Q: The target is a polyketide cyclase from Actinomycetota: MDRCISAFVTIVTAVALAEMPGDARKEDRNMVETAGTTSIDIKVSSDAVYAILTDLTRISELSPECYKAEWEDDSAGPAVGATFRGYNQNGGQKWDMGCVVVAADPGKEWAFEVPADDGRGTTWRYEIESTDNGCRVTESFDAPILDGEFFQKMNRHKLLLENIDRTLLNLKAVAEA

The starting binder is an antibody Fv: VH: EVQLVESGGGLVQPKGSLKLSCAASGFTFSIYFMNWVRQAPGKGLEWVARILRKKYDYVTYYADSVKDRFTISRDDSQSMLYLQMNNLKTEDTAMYYCVRGSFFYWGQGTSVTVSS VL: DIQMTQSPASLSASVGETVTITCRASGNINFFLAWFQQKQGKSPQLLVYNANYLEDGVPSRFSGSGSGTQYSLKINSLQPEDFGSYYCQHSYSARPTFGGGTKLEIK

Where do they meet?

A: VH lies along the target's Asp142 to Asp147 stretch and reaches Glu149. VL covers the helix bearing Phe150, Lys153 and Met154, plus the strand around Gln93 and Met97. Antibody residues are tagged VH or VL and numbered sequentially along each chain; untagged residues are the target's. All structures and binding outcomes here are computed, not measured.

Q: Would a mutant with VL Glu55 to Lys outcompete the starting design?

A: No, it is predicted to lose badly. VL Glu55 forms a salt bridge with Lys153, and the mutant has no reliable docked structure. Putting two positive charges together probably turns attraction into repulsion.

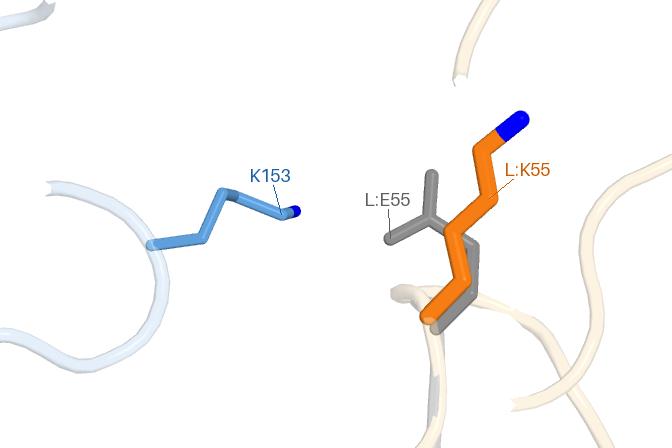
VL Glu55 to Lys, overlaid on the earlier pose beside Lys153, with the old side chain gray, the new orange and the target blue. The close-ups each come from a single predicted structure, whose polar contacts are dashed; the text goes by what most predictions agree on, which may be fewer bonds.

Q: VH Arg100 to Lys and Phe104 to Gln, with VL Tyr49 to Lys and Tyr53 to Ile: keep or toss?

A: Toss; predicted binding is far worse, with no trustworthy pose. In the starting design, VH Arg100 pairs with Glu149, and the three aromatics cover the helix from Glu149 to Met154. Losing that cover while placing a lysine near Lys153 could hurt, but no swap can be singled out.

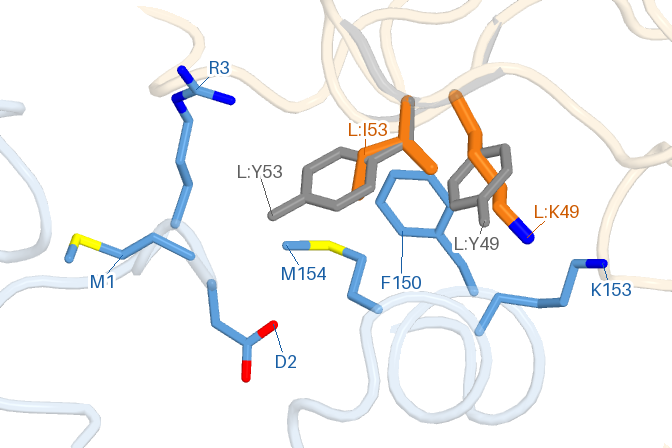
VL Tyr49 to Lys and Tyr53 to Ile, overlaid on the earlier pose near Phe150, Lys153 and Met154.

Q: How is binding affected by VL Asn30 to Ile, Phe31 to Tyr, Phe32 to Leu and Tyr92 to Phe?

A: Positively, in the model, so this becomes the working design. VL Ile30 rests against Trp95 and Met97, which asparagine only grazed. VL Tyr31 keeps the Gln93 contact, reaches Trp95 and hydrogen bonds to the Lys94 backbone. VL Leu32 trades Ile5 and Leu146 for Phe150, while VL Phe92 stays on Met97. Better coverage of this hydrophobic patch may explain the shared gain.

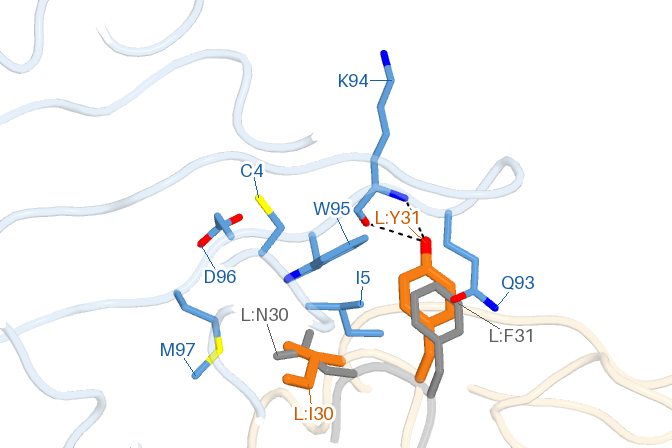
VL Phe31 to Tyr and Asn30 to Ile beside Gln93, Lys94, Trp95 and Met97.

Q: Would VH Arg53 to Ile, Tyr56 to His and Tyr105 to Asn, with VL Tyr31 to Gln, beat the working design?

A: No, the mutant is expected to fall far behind. VH Tyr56 lies against Pro144 and VL Tyr31 against Gln93 to Trp95, while the other two make only glancing contact. Shrinking or removing those rings may cost packing, but without a dependable pose the cause stays open.

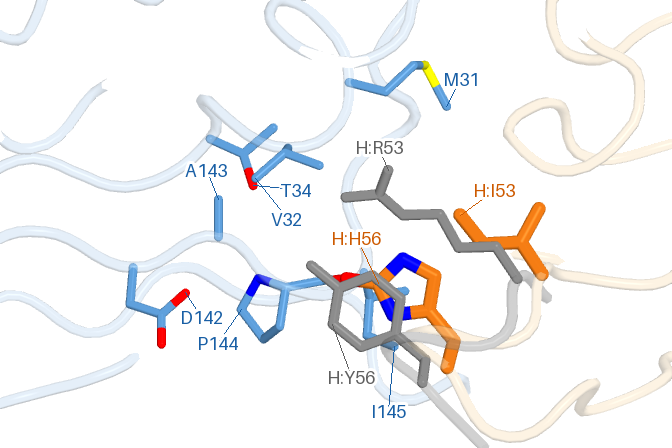
VH Tyr56 to His and Arg53 to Ile near Val32, Thr34, Asp142 and Pro144.

Q: Keep or toss VH Leu52 to Phe, Arg53 to Met and Gly101 to His, with VL Asn28 to Lys?

A: Toss; computed binding drops sharply, and no convincing complex emerges. All four original residues only brush the target, so their contacts explain little. A ring replacing VH Gly101, near Asp147 and Glu149, might crowd the interface or distort CDR-H3.

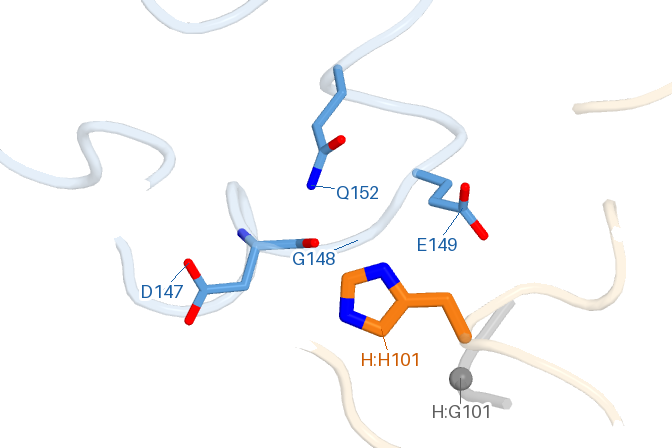
VH Gly101 to His near Asp147 and Glu149.

Q: What does VL Leu32 to Tyr do to binding?

A: It improves it, by prediction, and joins the working design. This CDR-L1 residue moves its contact from Phe150 to Leu146, though VH Ser102 loses a hydrogen bond to Asp147. The larger ring may fill this hydrophobic area better, but the contacts alone don't establish that.

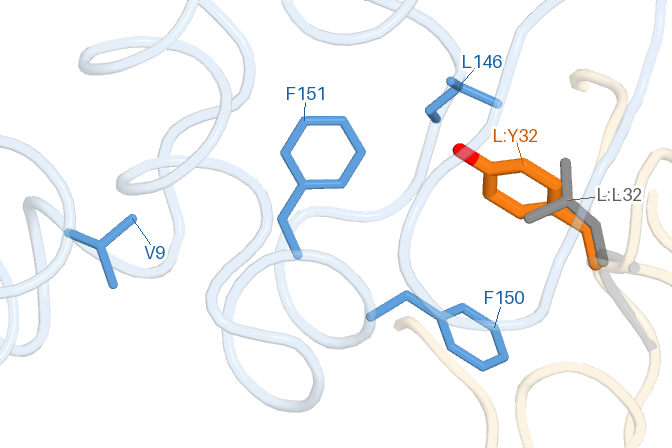
VL Leu32 to Tyr near Leu146, Phe150 and Phe151.

Q: Would VH Phe29 to Leu outcompete the working design?

A: Plausibly not; the models look evenly matched, so phenylalanine stays. Neither side chain makes lasting contact with the target from this CDR-H1 position.

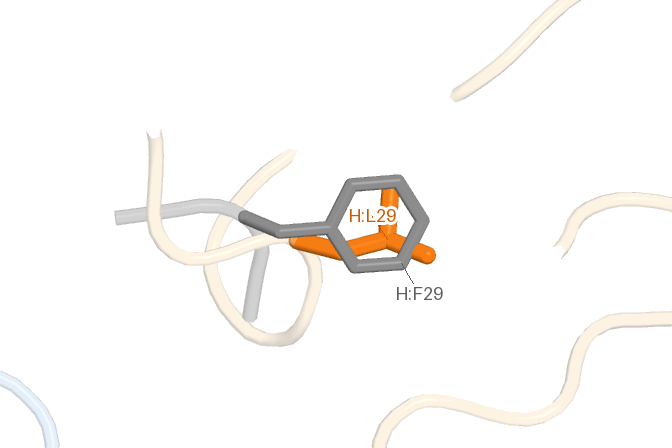
VH Phe29 to Leu, with no target residue close enough to draw.

Q: VH Thr28 to Ser, Arg53 to Ser and Ser102 to Gly, with VL Tyr31 to Leu: keep or toss?

A: Toss; modelled binding is much worse. VH residue 53 loses a salt bridge to Glu33, and VH residue 28 its faint touch on Asp28. VH Gly102 retains only backbone hydrogen bonds, while VL Leu31 keeps its packing but drops the bond to Lys94. The pose shifts, and VH Tyr56 leaves Asp142 and Pro144. These losses apparently outweigh the new contacts elsewhere.

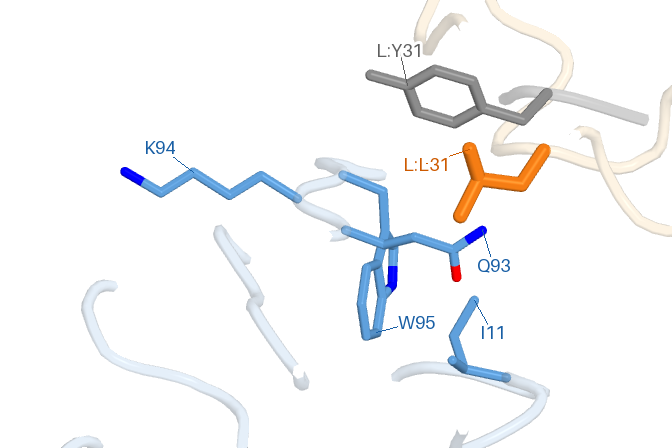
VL Tyr31 to Leu beside Gln93, Lys94 and Trp95.

Q: How does binding respond to VH Phe33 to Asn, with VL Ile29 to Val and Ser93 to Tyr?

A: Favorably, the prediction says, and all three swaps carry forward. VH Phe33 lay across Ile145 to Asp147; asparagine instead hydrogen bonds to the backbone of Pro144 and Ile145. VL residue 93 goes from skimming Ile145 to packing against Pro115 and Asp118, while VL residue 29 stays out of contact. The binder repositions, and VH Arg53 gives up Glu33 for bonds to Thr34 and the backbone of Ala143 and Pro144. The loop's exposed backbone seems to suit polar partners.

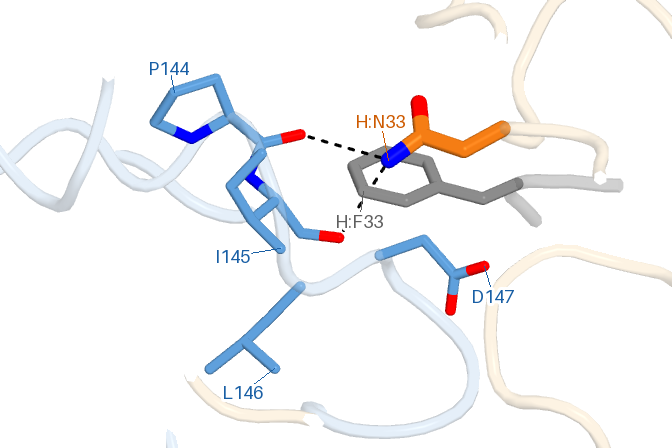
VH Phe33 to Asn against the loop from Pro144 to Asp147.

Q: Would VH Phe104 to Lys come out ahead?

A: No, it is predicted to lose heavily, without settling into a credible pose. The CDR-H3 ring lies against Glu149 and Lys153. Lysine could in principle pair with the glutamate, but it probably sacrifices broad packing and repels Lys153.

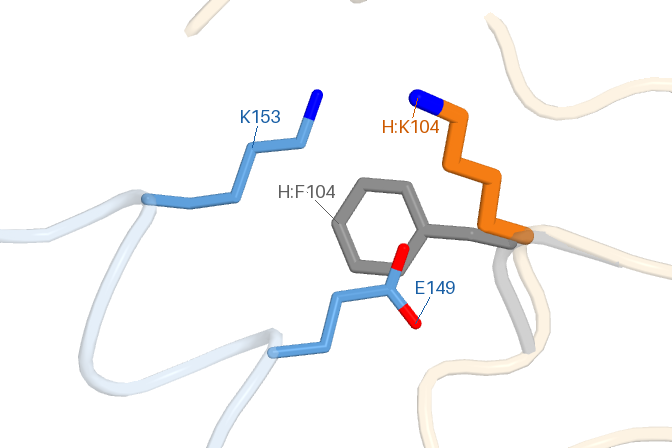
VH Phe104 to Lys, overlaid on the earlier pose beside Glu149 and Lys153.

Q: VH Asn33 to Leu: keep or toss?

A: Toss; expected binding worsens. Leucine is similar in size but cannot make asparagine's bonds to Pro144 and Ile145, and it merely skims the loop. VH Arg53 loses its bonds to the loop's backbone too, suggesting the two residues work together.

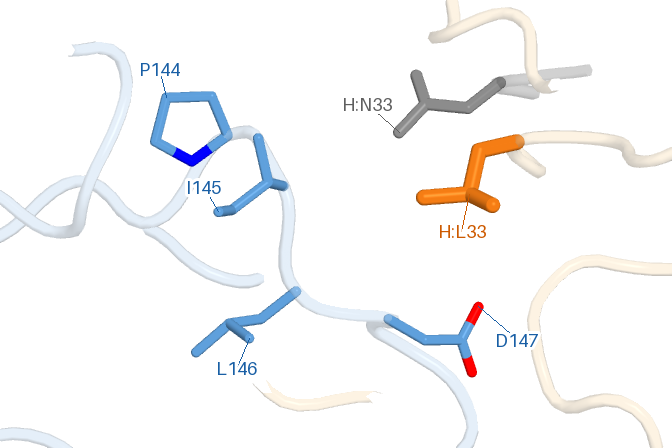
VH Asn33 to Leu beside Pro144, Ile145, Leu146 and Asp147.

Q: How is binding affected by VH Phe104 to Tyr, with VL Ile30 to Phe and Tyr53 to Val?

A: Very negatively, in the model. VH Tyr104 loses Lys153 and hardly reaches Glu149. VL Phe30 keeps Phe8 and Met97 but loses Trp95, while VL Val53 still meets Met154. Even swaps between related side chains may spoil a close fit, though the blame can't be divided.

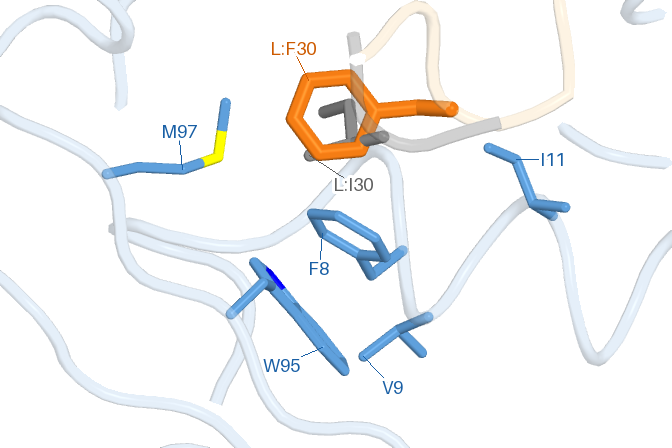
VL Ile30 to Phe near Phe8, Trp95 and Met97.

Q: Would VH Arg53 to Pro outdo the working design?

A: No, it would plausibly lose, going by the model. This CDR-H2 arginine bonds to Thr34 and the backbone of Ala143, Pro144 and Leu146, and rests on Asp147. Proline has no hydrogen bond donor and holds none of these contacts. The pose moves, and VH Asn33 loses its bonds as well.

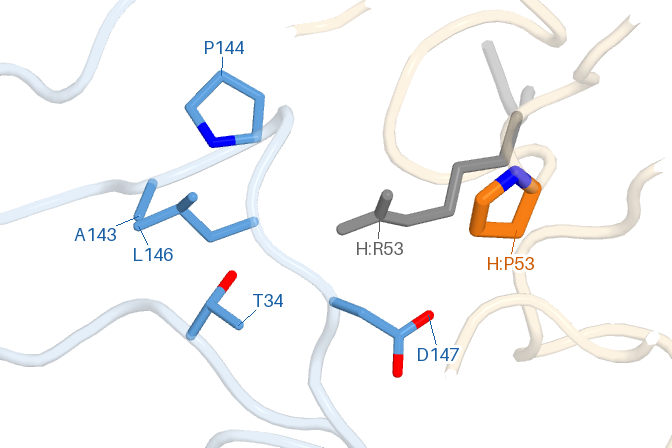
VH Arg53 to Pro near Thr34, Ala143, Pro144, Leu146 and Asp147.

Q: Keep or toss VL Tyr93 to Asp?

A: Toss; predicted binding weakens. The CDR-L3 ring covers Pro115 and Asp118, whereas aspartate only brushes Ile145, and VH Arg53 sheds some loop contacts. A short, negative side chain probably suits this acidic loop around Asp118 poorly.

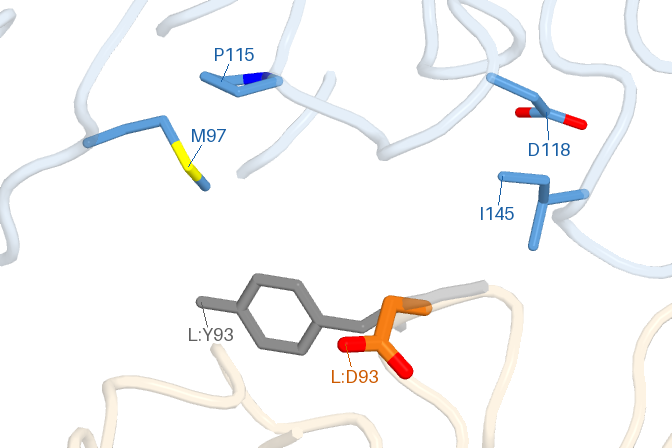
VL Tyr93 to Asp near Pro115, Asp118 and Ile145.

Q: What happens to binding with VH Asn33 to Val, Leu52 to Ile and Arg100 to Asn, plus VL Asp56 to Glu?

A: It is predicted to fall steeply, and the docking is too uncertain to read. Valine cannot supply VH Asn33's hydrogen bonds, and asparagine cannot replace VH Arg100's salt bridge to Glu149. Those are likelier causes than the conservative swaps at VH Leu52, which grazes the loop, and VL Asp56, which pairs with Lys153, but none is isolated.

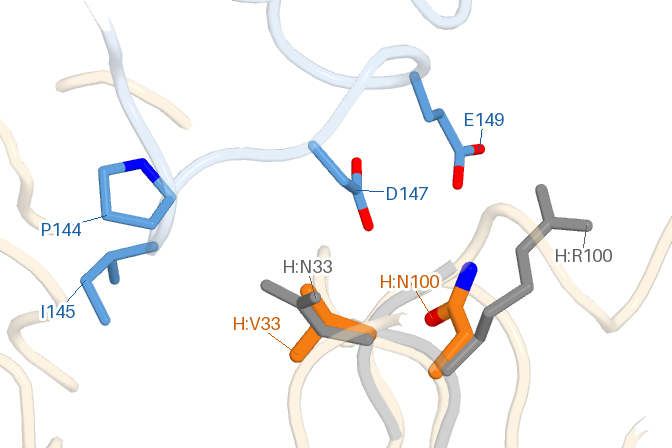
VH Asn33 to Val and Arg100 to Asn, overlaid on the earlier pose near Pro144, Ile145 and Glu149.

Q: Which design is best overall?

A: The one carrying VH Asn33 and VL Val29, Ile30, Tyr31, Tyr32, Phe92 and Tyr93. Its interface is confidently modelled, and it is predicted to bind far better than the start. Its sequence is: VH: EVQLVESGGGLVQPKGSLKLSCAASGFTFSIYNMNWVRQAPGKGLEWVARILRKKYDYVTYYADSVKDRFTISRDDSQSMLYLQMNNLKTEDTAMYYCVRGSFFYWGQGTSVTVSS VL: DIQMTQSPASLSASVGETVTITCRASGNVIYYLAWFQQKQGKSPQLLVYNANYLEDGVPSRFSGSGSGTQYSLKINSLQPEDFGSYYCQHSFYARPTFGGGTKLEIK

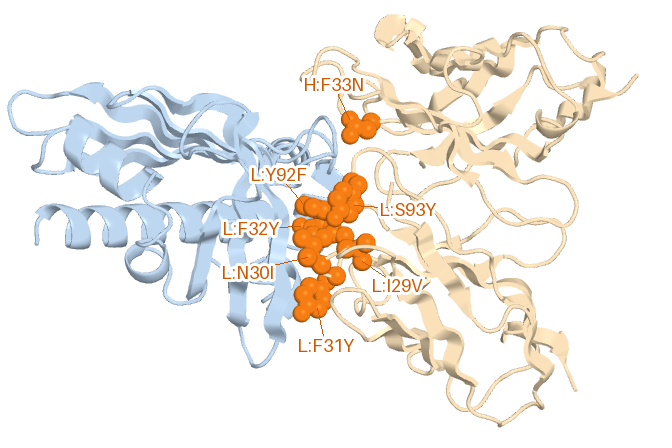
The final complex, with the target pale blue, the binder pale orange and side chains that differ from the start as orange spheres.

Q: So what does this target want from a binder?

A: The predictions favor hydrogen bond donors, VH Asn33 and Arg53, against the backbone from Ala143 to Leu146. On the helix, they favor opposite charges, with VH Arg100 facing Glu149 and VL Glu55 and Asp56 facing Lys153, alongside the ring of VH Phe104.

They also favor hydrophobic cover from VL: Ile30 and Phe92 around Phe8 and Met97, and Tyr93 on Pro115. VL Tyr32 finishes against Phe8, Ile11, Leu146 and Phe150, with a hydrogen bond to Arg156. Support for VL Ile30 and Phe92 comes only from grouped swaps.

They disfavor lysine near Lys153, nonpolar replacements for VH Asn33 or Arg53, and aspartate in place of VL Tyr93.